# Shaping a minibinder against a DUF4326 domain-containing protein

A phenylalanine near the end of the target, a DUF4326 domain-containing protein, sits in a loop and nestles among side chains of a 93-residue helical minibinder.

Target sequence: MNRCRAVNLNKEPCDVVVMRPSKWGNPFPLRREEDREVVLDKYKNWLTEQIRTGNLTREDFKELEGKRLGCCCKPKLCHADILSYVANKLFEPSLDKLFDI

Starting binder sequence: MSAAERIAREIVEVVEKEPSKAELAAVVIKQLLGQTALRKAKSRRERRRVLRVMDRAIEAIARRLREEGGASPEFVRELLRELREIRRRVEAQ

Structure prediction before any mutation:
């Protein structure tokens, strides 16, 4: 099974659309291209807090496991890259075995 | 390699290789650890075993991050606080 990855839905098929109004959409609008890294840092920090507080759990991310996450930004960095990173970490097989001793 | 050492290695590697994602990776690992620990600690005997692994992991993380020197003191302090909170929840159930 392929790892979760971000795709440009205008260039290849996707499995899950992660743009607004999806619950996975980036709530921080990008108004100027020079702000891309700042906006993505805001999204990263926001997502970190959703996971920290339990608002988003491993179970919520299950629908993203191994999926092509559709956005319109690739090859530019976008929030879908951050989502795919989280999904891949949450479903990495070695982490499933944390207490198998 | 013990579970404690695997947990510590994962965190240290993220801090060294992907410092911009260290906080995100830490909360992801913390959530996975918490869900796994709570699932595995169903009996009093199992809970004691899980708590011993968690204590060893917390110590290993603290030692490795201090020795490596790559993580900010604030990051290390917050991570250890959160892991101890998960431990308290496991102990209390």

That residue, Phe99, lies in the target's tail with Leu95 and Leu98. The site continues across target helices bearing Tyr85 and Lys89, and Lys44, Thr48 and Arg52. All structures and outcomes here are computed rather than measured, with each effect inferred by comparing predicted interfaces.

Each mutant is built from and compared with the parent sequence, the best design so far.

## 1. L24F

Binder Leu24, in helix 2, rests against target Lys44, Thr48, Tyr85 and Val86. How does phenylalanine fare here?

Result: The mutant ranks worse and cannot be placed reliably on the target. The ring may be too bulky for the space between the target's helices.

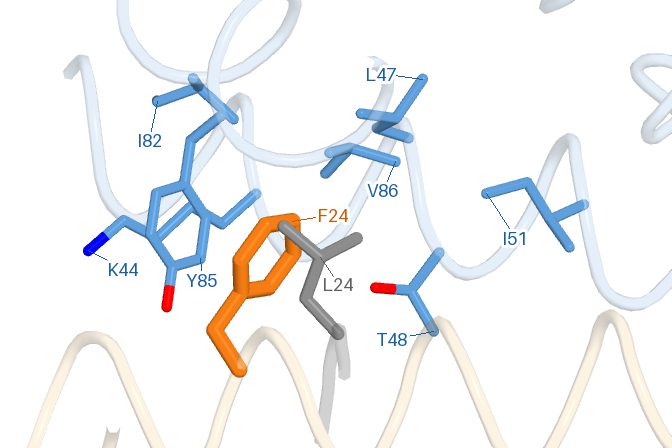
L24F is shown near target Lys44, Thr48, Tyr85 and Val86, with the old side chain gray, the new one orange and the target's residues blue. Dashes in these pictures mark polar contacts in a single prediction; only those that persist from model to model count as bonds in the text.

## 2. L33H

Further along helix 2, binder Leu33 touches target Leu98 and Phe99. What happens with histidine?

Result: This is a far poorer predicted binder, with an uncertain docking position. A polar ring probably makes an unsuitable partner for these hydrophobic tail residues.

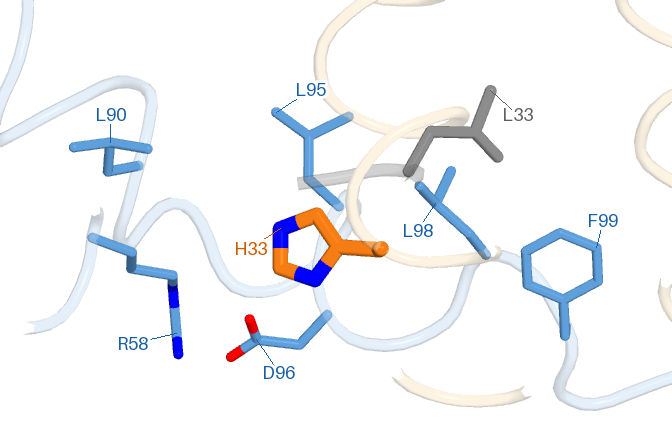
L33H, overlaid on the parent's pose, is shown near target Leu95, Leu98 and Phe99.

## 3. E10I/K21N

Binder Glu10, in helix 1, forms a salt bridge with target Lys89, touches Leu95 and lies near the like-charged Glu92. Binder loop residue Lys21 leans on target Tyr85. What do isoleucine and asparagine do?

Result: The mutant ranks better and becomes the parent sequence. Ile10 keeps the Leu95 contact, while Asn21 stays against Tyr85 and hydrogen-bonds to target Lys44. Binder Glu18 now pairs with Lys89, though binder Arg6 loses its bond to target Lys97. Relief of charge repulsion near Glu92 or Lys44 could explain the gain, but neither change is tested alone.

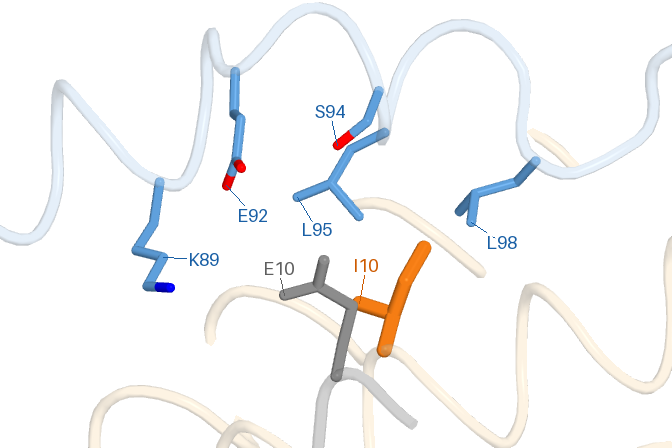
E10I is shown with target Lys89, Glu92 and Leu95.

## 4. A25S/Q31F

In binder helix 2, Ala25 touches target Tyr85, while Gln31 meets target Thr57 and hydrogen-bonds to the backbone of Ile51, Leu56 and Arg58. How do serine and phenylalanine compare?

Result: The pair ranks far worse, and no dependable model of the complex emerges. Phenylalanine cannot make glutamine's hydrogen bonds, and serine adds polarity beside a ring, so either could be responsible.

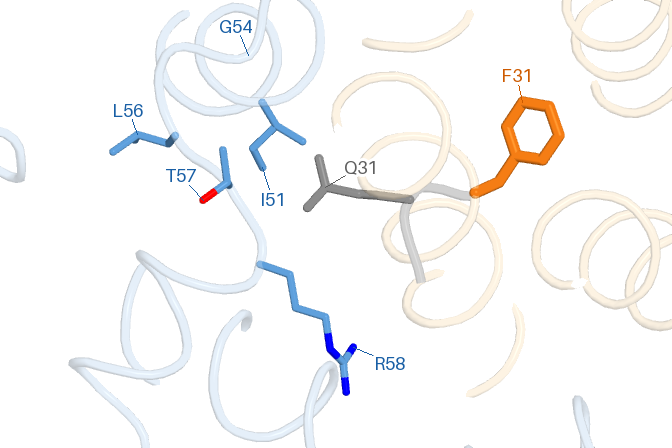
Q31F is shown with target Ile51, Leu56, Thr57 and Arg58.

## 5. A3S/V53I

Binder Ala3, in helix 1, only grazes target Leu98 and Asp100. Binder Val53, in helix 3, touches target Phe99. What follows from enlarging both a little?

Result: A better predicted binder emerges and is carried forward. Ser3 hydrogen-bonds to the Asp100 backbone in place of binder Arg6, and Ile53 stays against Phe99. The new bond, fuller packing around the ring, or both may help.

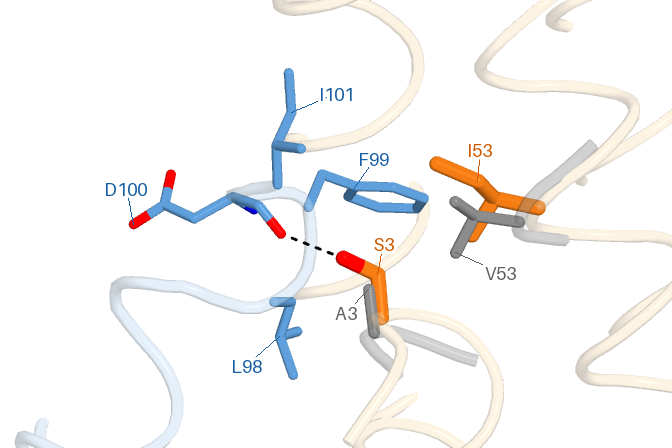
A3S/V53I is shown with target Leu98, Phe99 and Asp100.

## 6. S3A/N21L

Binder Ser3 bonds to the backbone of target Asp100, while binder Asn21 bonds to target Lys44 and touches Tyr85. What if both become nonpolar?

Result: The mutant ranks worse. Leu21 lies against Lys44 and Tyr85, but both hydrogen bonds disappear, even as binder Arg6 regains the Asp100 backbone. Binder Leu24, Val28 and Gln31 also lose contacts. The missing polar bonds may matter, though the changes cannot be separated.

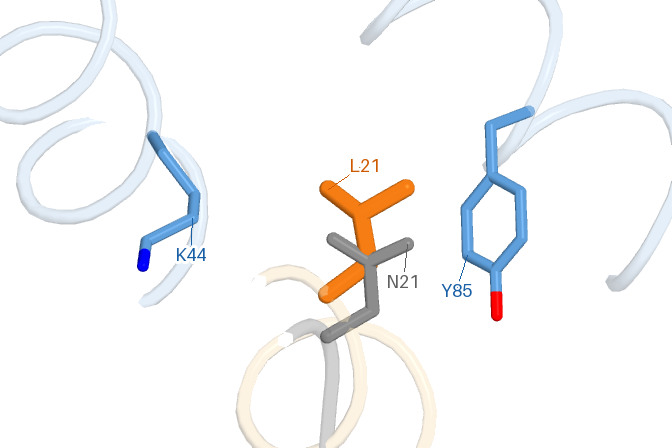
N21L is shown with target Lys44 and Tyr85.

## 7. T36Q

Binder Thr36, in helix 2, sits against target Phe99. What does the longer glutamine do?

Result: This is a far better predicted binder and the new parent sequence. Gln36 hydrogen-bonds to the backbone of target Leu95, Asp96 and Leu98 while touching Leu98 and Phe99. Binder Lys40 loses its Phe99 contact and its salt bridge with target Asp100. The amide probably reaches backbone groups that threonine cannot, holding the tail in place.

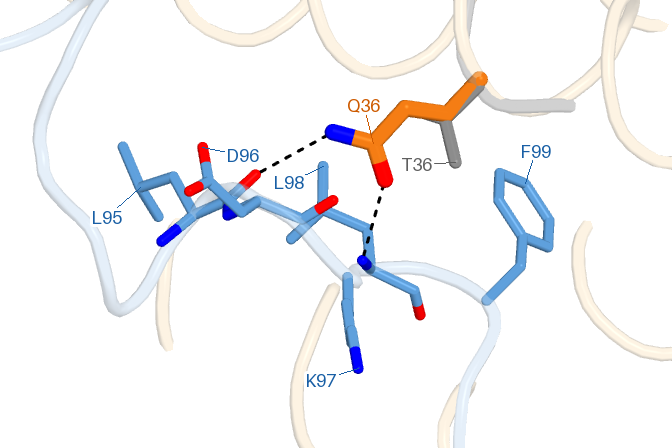
T36Q is shown with target Leu95, Asp96, Leu98 and Phe99.

## 8. V50I

Binder Val50, in helix 3, also borders target Phe99. Does an extra carbon matter?

Result: The ranking is about the same, so the parent sequence stays. Ile50 still touches Phe99, and binder Lys40 recovers its contacts with target Phe99 and Asp100. Valine seems to cover this side of the ring adequately.

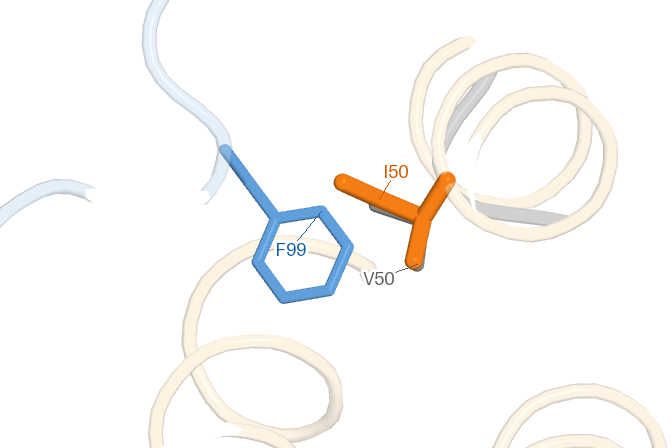
V50I is shown with target Phe99.

## 9. Q31H

Binder Gln31 bonds to the target backbone at Ile51, Leu56 and Arg58. How does histidine fare?

Result: It ranks about level and is not kept. His31 retains the Arg58 bond and lies against target Ile51, Thr57 and Arg58. Added packing may offset the lost hydrogen bonds.

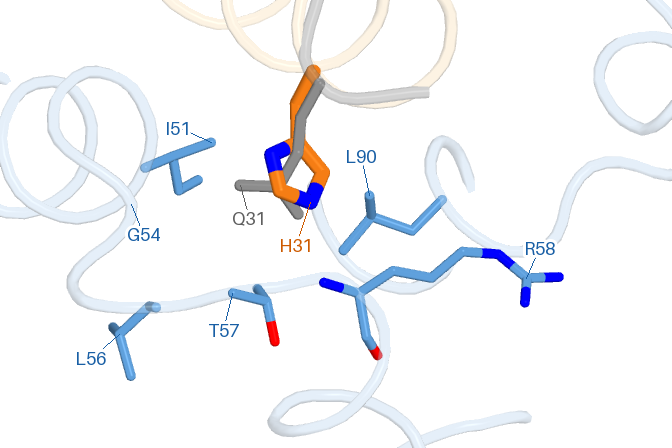
Q31H is shown with target Ile51, Thr57 and Arg58.

## 10. R6T/Q36V

Binder Arg6, in helix 1, bonds to the backbone of target Lys97, and binder Gln36 to the backbone on either side. What happens with shorter, branched residues?

Result: The mutant ranks far worse. Thr6 touches target Leu98 and Val36 touches target Phe99, but their backbone bonds are gone, as is that of binder Ser3. A looser hold on the tail is the likely cause, with each change's share unknown.

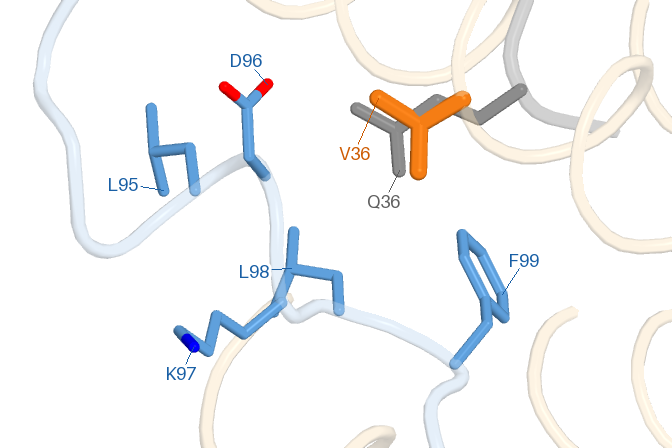
Q36V is shown with target Leu95 through Phe99.

## 11. E23Q

Binder Glu23, in helix 2, only brushes target Thr48 and Arg52. What does removing its charge do?

Result: Predicted binding is essentially unchanged, and the parent sequence stands. Gln23 remains just as peripheral, which probably explains why the charge matters little.

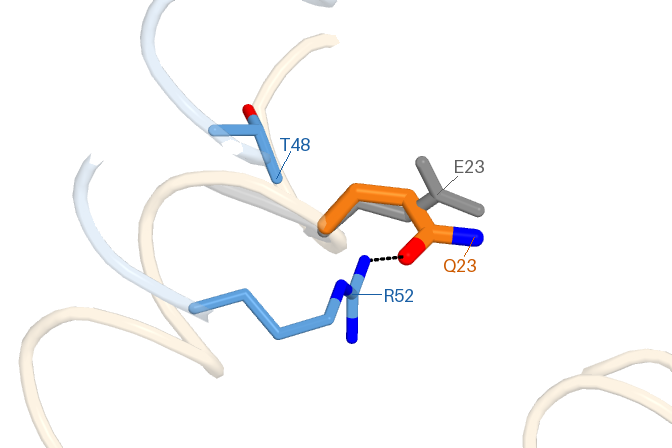
E23Q is shown with target Thr48 and Arg52.

## 12. S3Q/E78Y

Binder Ser3 bonds to the backbone of target Asp100, and binder Glu78, in helix 4, scarcely reaches target Arg52. How do larger side chains compare?

Result: The pair ranks about the same and is set aside. Gln3 trades the bond for contact with target Phe99 and Ile101, and Tyr78 rests on Arg52. Binder Glu18 loses its polar links to target Tyr85 and Lys89, so gains and losses may cancel.

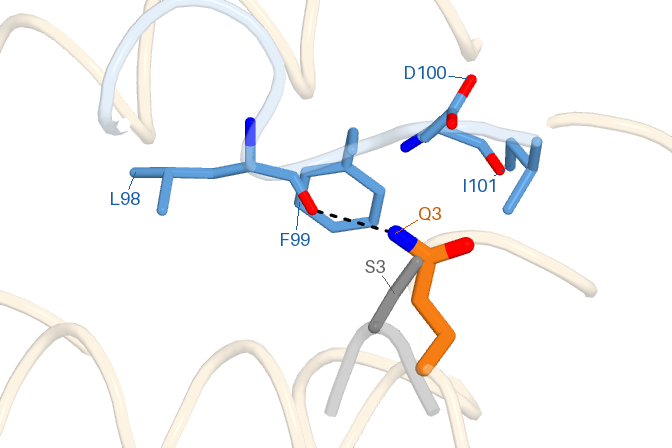
S3Q is shown with target Phe99, Asp100 and Ile101.

## 13. A25V

Binder Ala25 sets its methyl group against target Tyr85. What does valine do there?

Result: Valine makes a far poorer predicted binder. It still touches Tyr85, but binder Glu18 loses its salt bridge with target Lys89, binder Val28 leaves target Val86, and binder Ser3 loses its backbone bond. The extra bulk may push helix 2 out of position.

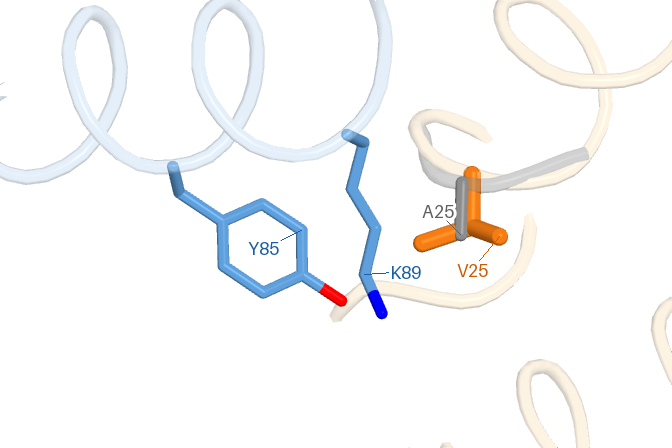
A25V is shown with target Tyr85 and Lys89.

## 14. S3K/Q36W

Binder Ser3 and Gln36 both hydrogen-bond to the backbone of the target's tail. What happens with lysine and tryptophan?

Result: The mutant roughly ties with the parent sequence, which is retained. Lys3 bonds to the backbone of target Leu98, while Trp36 lies against target Phe99 and Asp100 and hydrogen-bonds to the latter. Together they seem to offer another way to hold the tail.

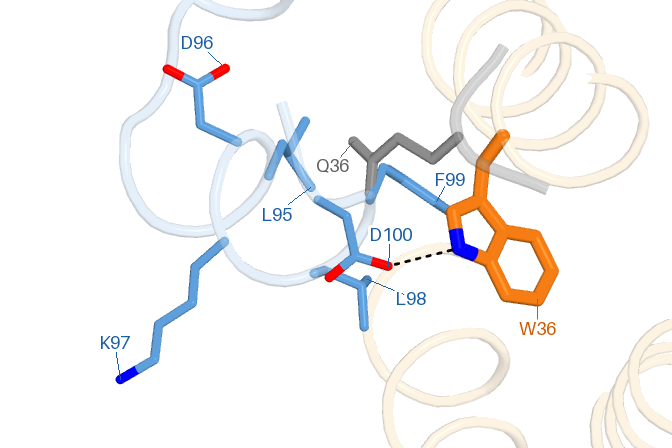
Q36W is shown with target Leu98, Phe99 and Asp100.

## 15. N21D

Binder Asn21 hydrogen-bonds to target Lys44 and touches Tyr85. How does a negative charge fare?

Result: Aspartate ranks worse. It forms a salt bridge with Lys44 and still touches Tyr85, so the contacts do not explain the drop. One possibility is the cost of partly removing a charge from water.

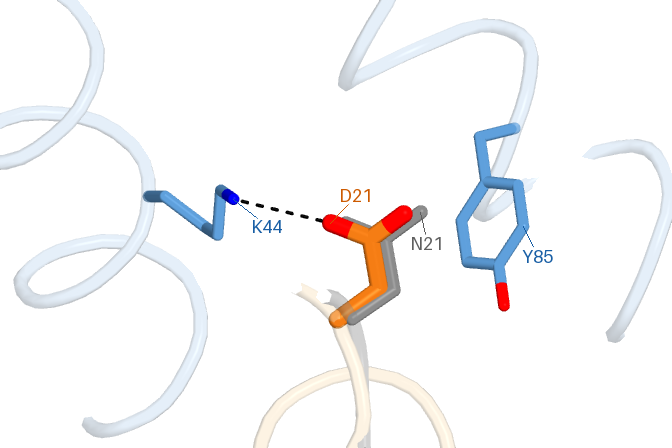
N21D is shown with target Lys44 and Tyr85.

## 16. Q36E/A37M

Binder Gln36 bonds to the target's tail backbone, and its helix 2 neighbor Ala37 touches target Phe99. What do glutamate and methionine do?

Result: This is a far poorer predicted binder, with no trustworthy placement on the target. Charged glutamate cannot donate hydrogen bonds to backbone carbonyls, and methionine may crowd Phe99. Either or both could contribute.

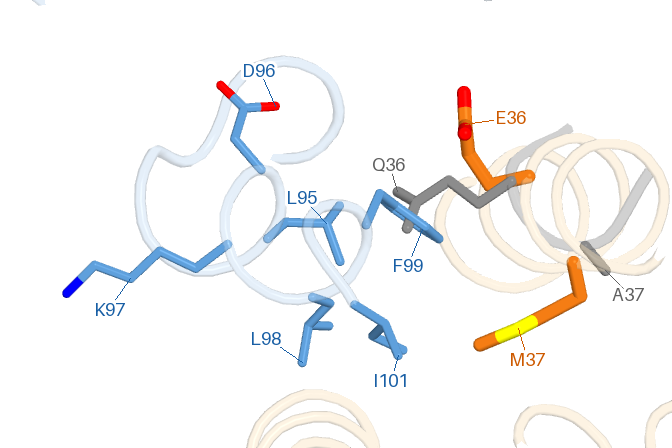
Q36E/A37M is shown with target Leu95, Asp96, Leu98 and Phe99.

## 17. Q36I

Binder Gln36 combines backbone hydrogen bonds with packing against target Leu98 and Phe99. How does the purely hydrophobic isoleucine compare?

Result: It ranks far worse. Ile36 touches Phe99 but loses Leu98 and the backbone bonds. Like threonine and valine, it branches close to the main chain and makes no hydrogen bond to the tail, suggesting that this position needs both reach and a donor group.

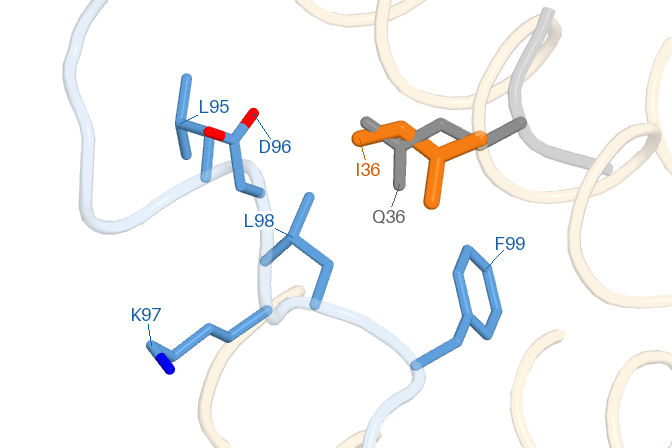
Q36I is shown with target Leu95 through Phe99.

## The best design and what the target wants

The best design carries A3S/E10I/K21N/T36Q/V53I, from mutants 3, 5 and 7. It is a far better predicted binder than the start, with a confidently modelled interface.

Final binder sequence: MSSAERIARIIVEVVEKEPSNAELAAVVIKQLLGQQALRKAKSRRERRRVLRIMDRAIEAIARRLREEGGASPEFVRELLRELREIRRRVEAQ

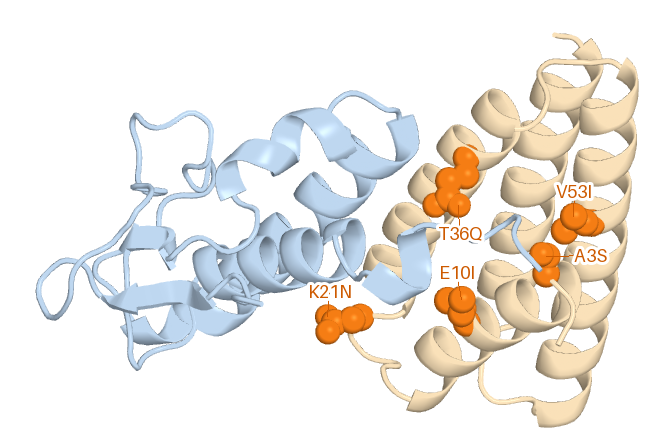
The whole final complex is shown with the target pale blue, the binder pale orange and the changed side chains as orange spheres.

The predictions favor a binder that surrounds target Leu98 and Phe99 with hydrophobic side chains while hydrogen-bonding to the tail's backbone. Binder Ile7, Leu33, Ala37, Val50, Ile53 and Met54 supply the packing. Gln36 supplies backbone bonds and the clearest single gain, although tryptophan is tolerated there alongside Lys3.

Against the target's helices and the adjoining loop, the predictions favor leucine at binder position 24, a small alanine at 25, a neutral asparagine at 21, and glutamine or histidine at 31 to bond with the backbone. Binder positions 3, 23, 50 and 78 appear more forgiving.

They disfavor a polar histidine at binder position 33, added bulk at 24 or 25, aspartate at 21, and branched side chains at 36 that touch target Phe99 without bonding to the tail.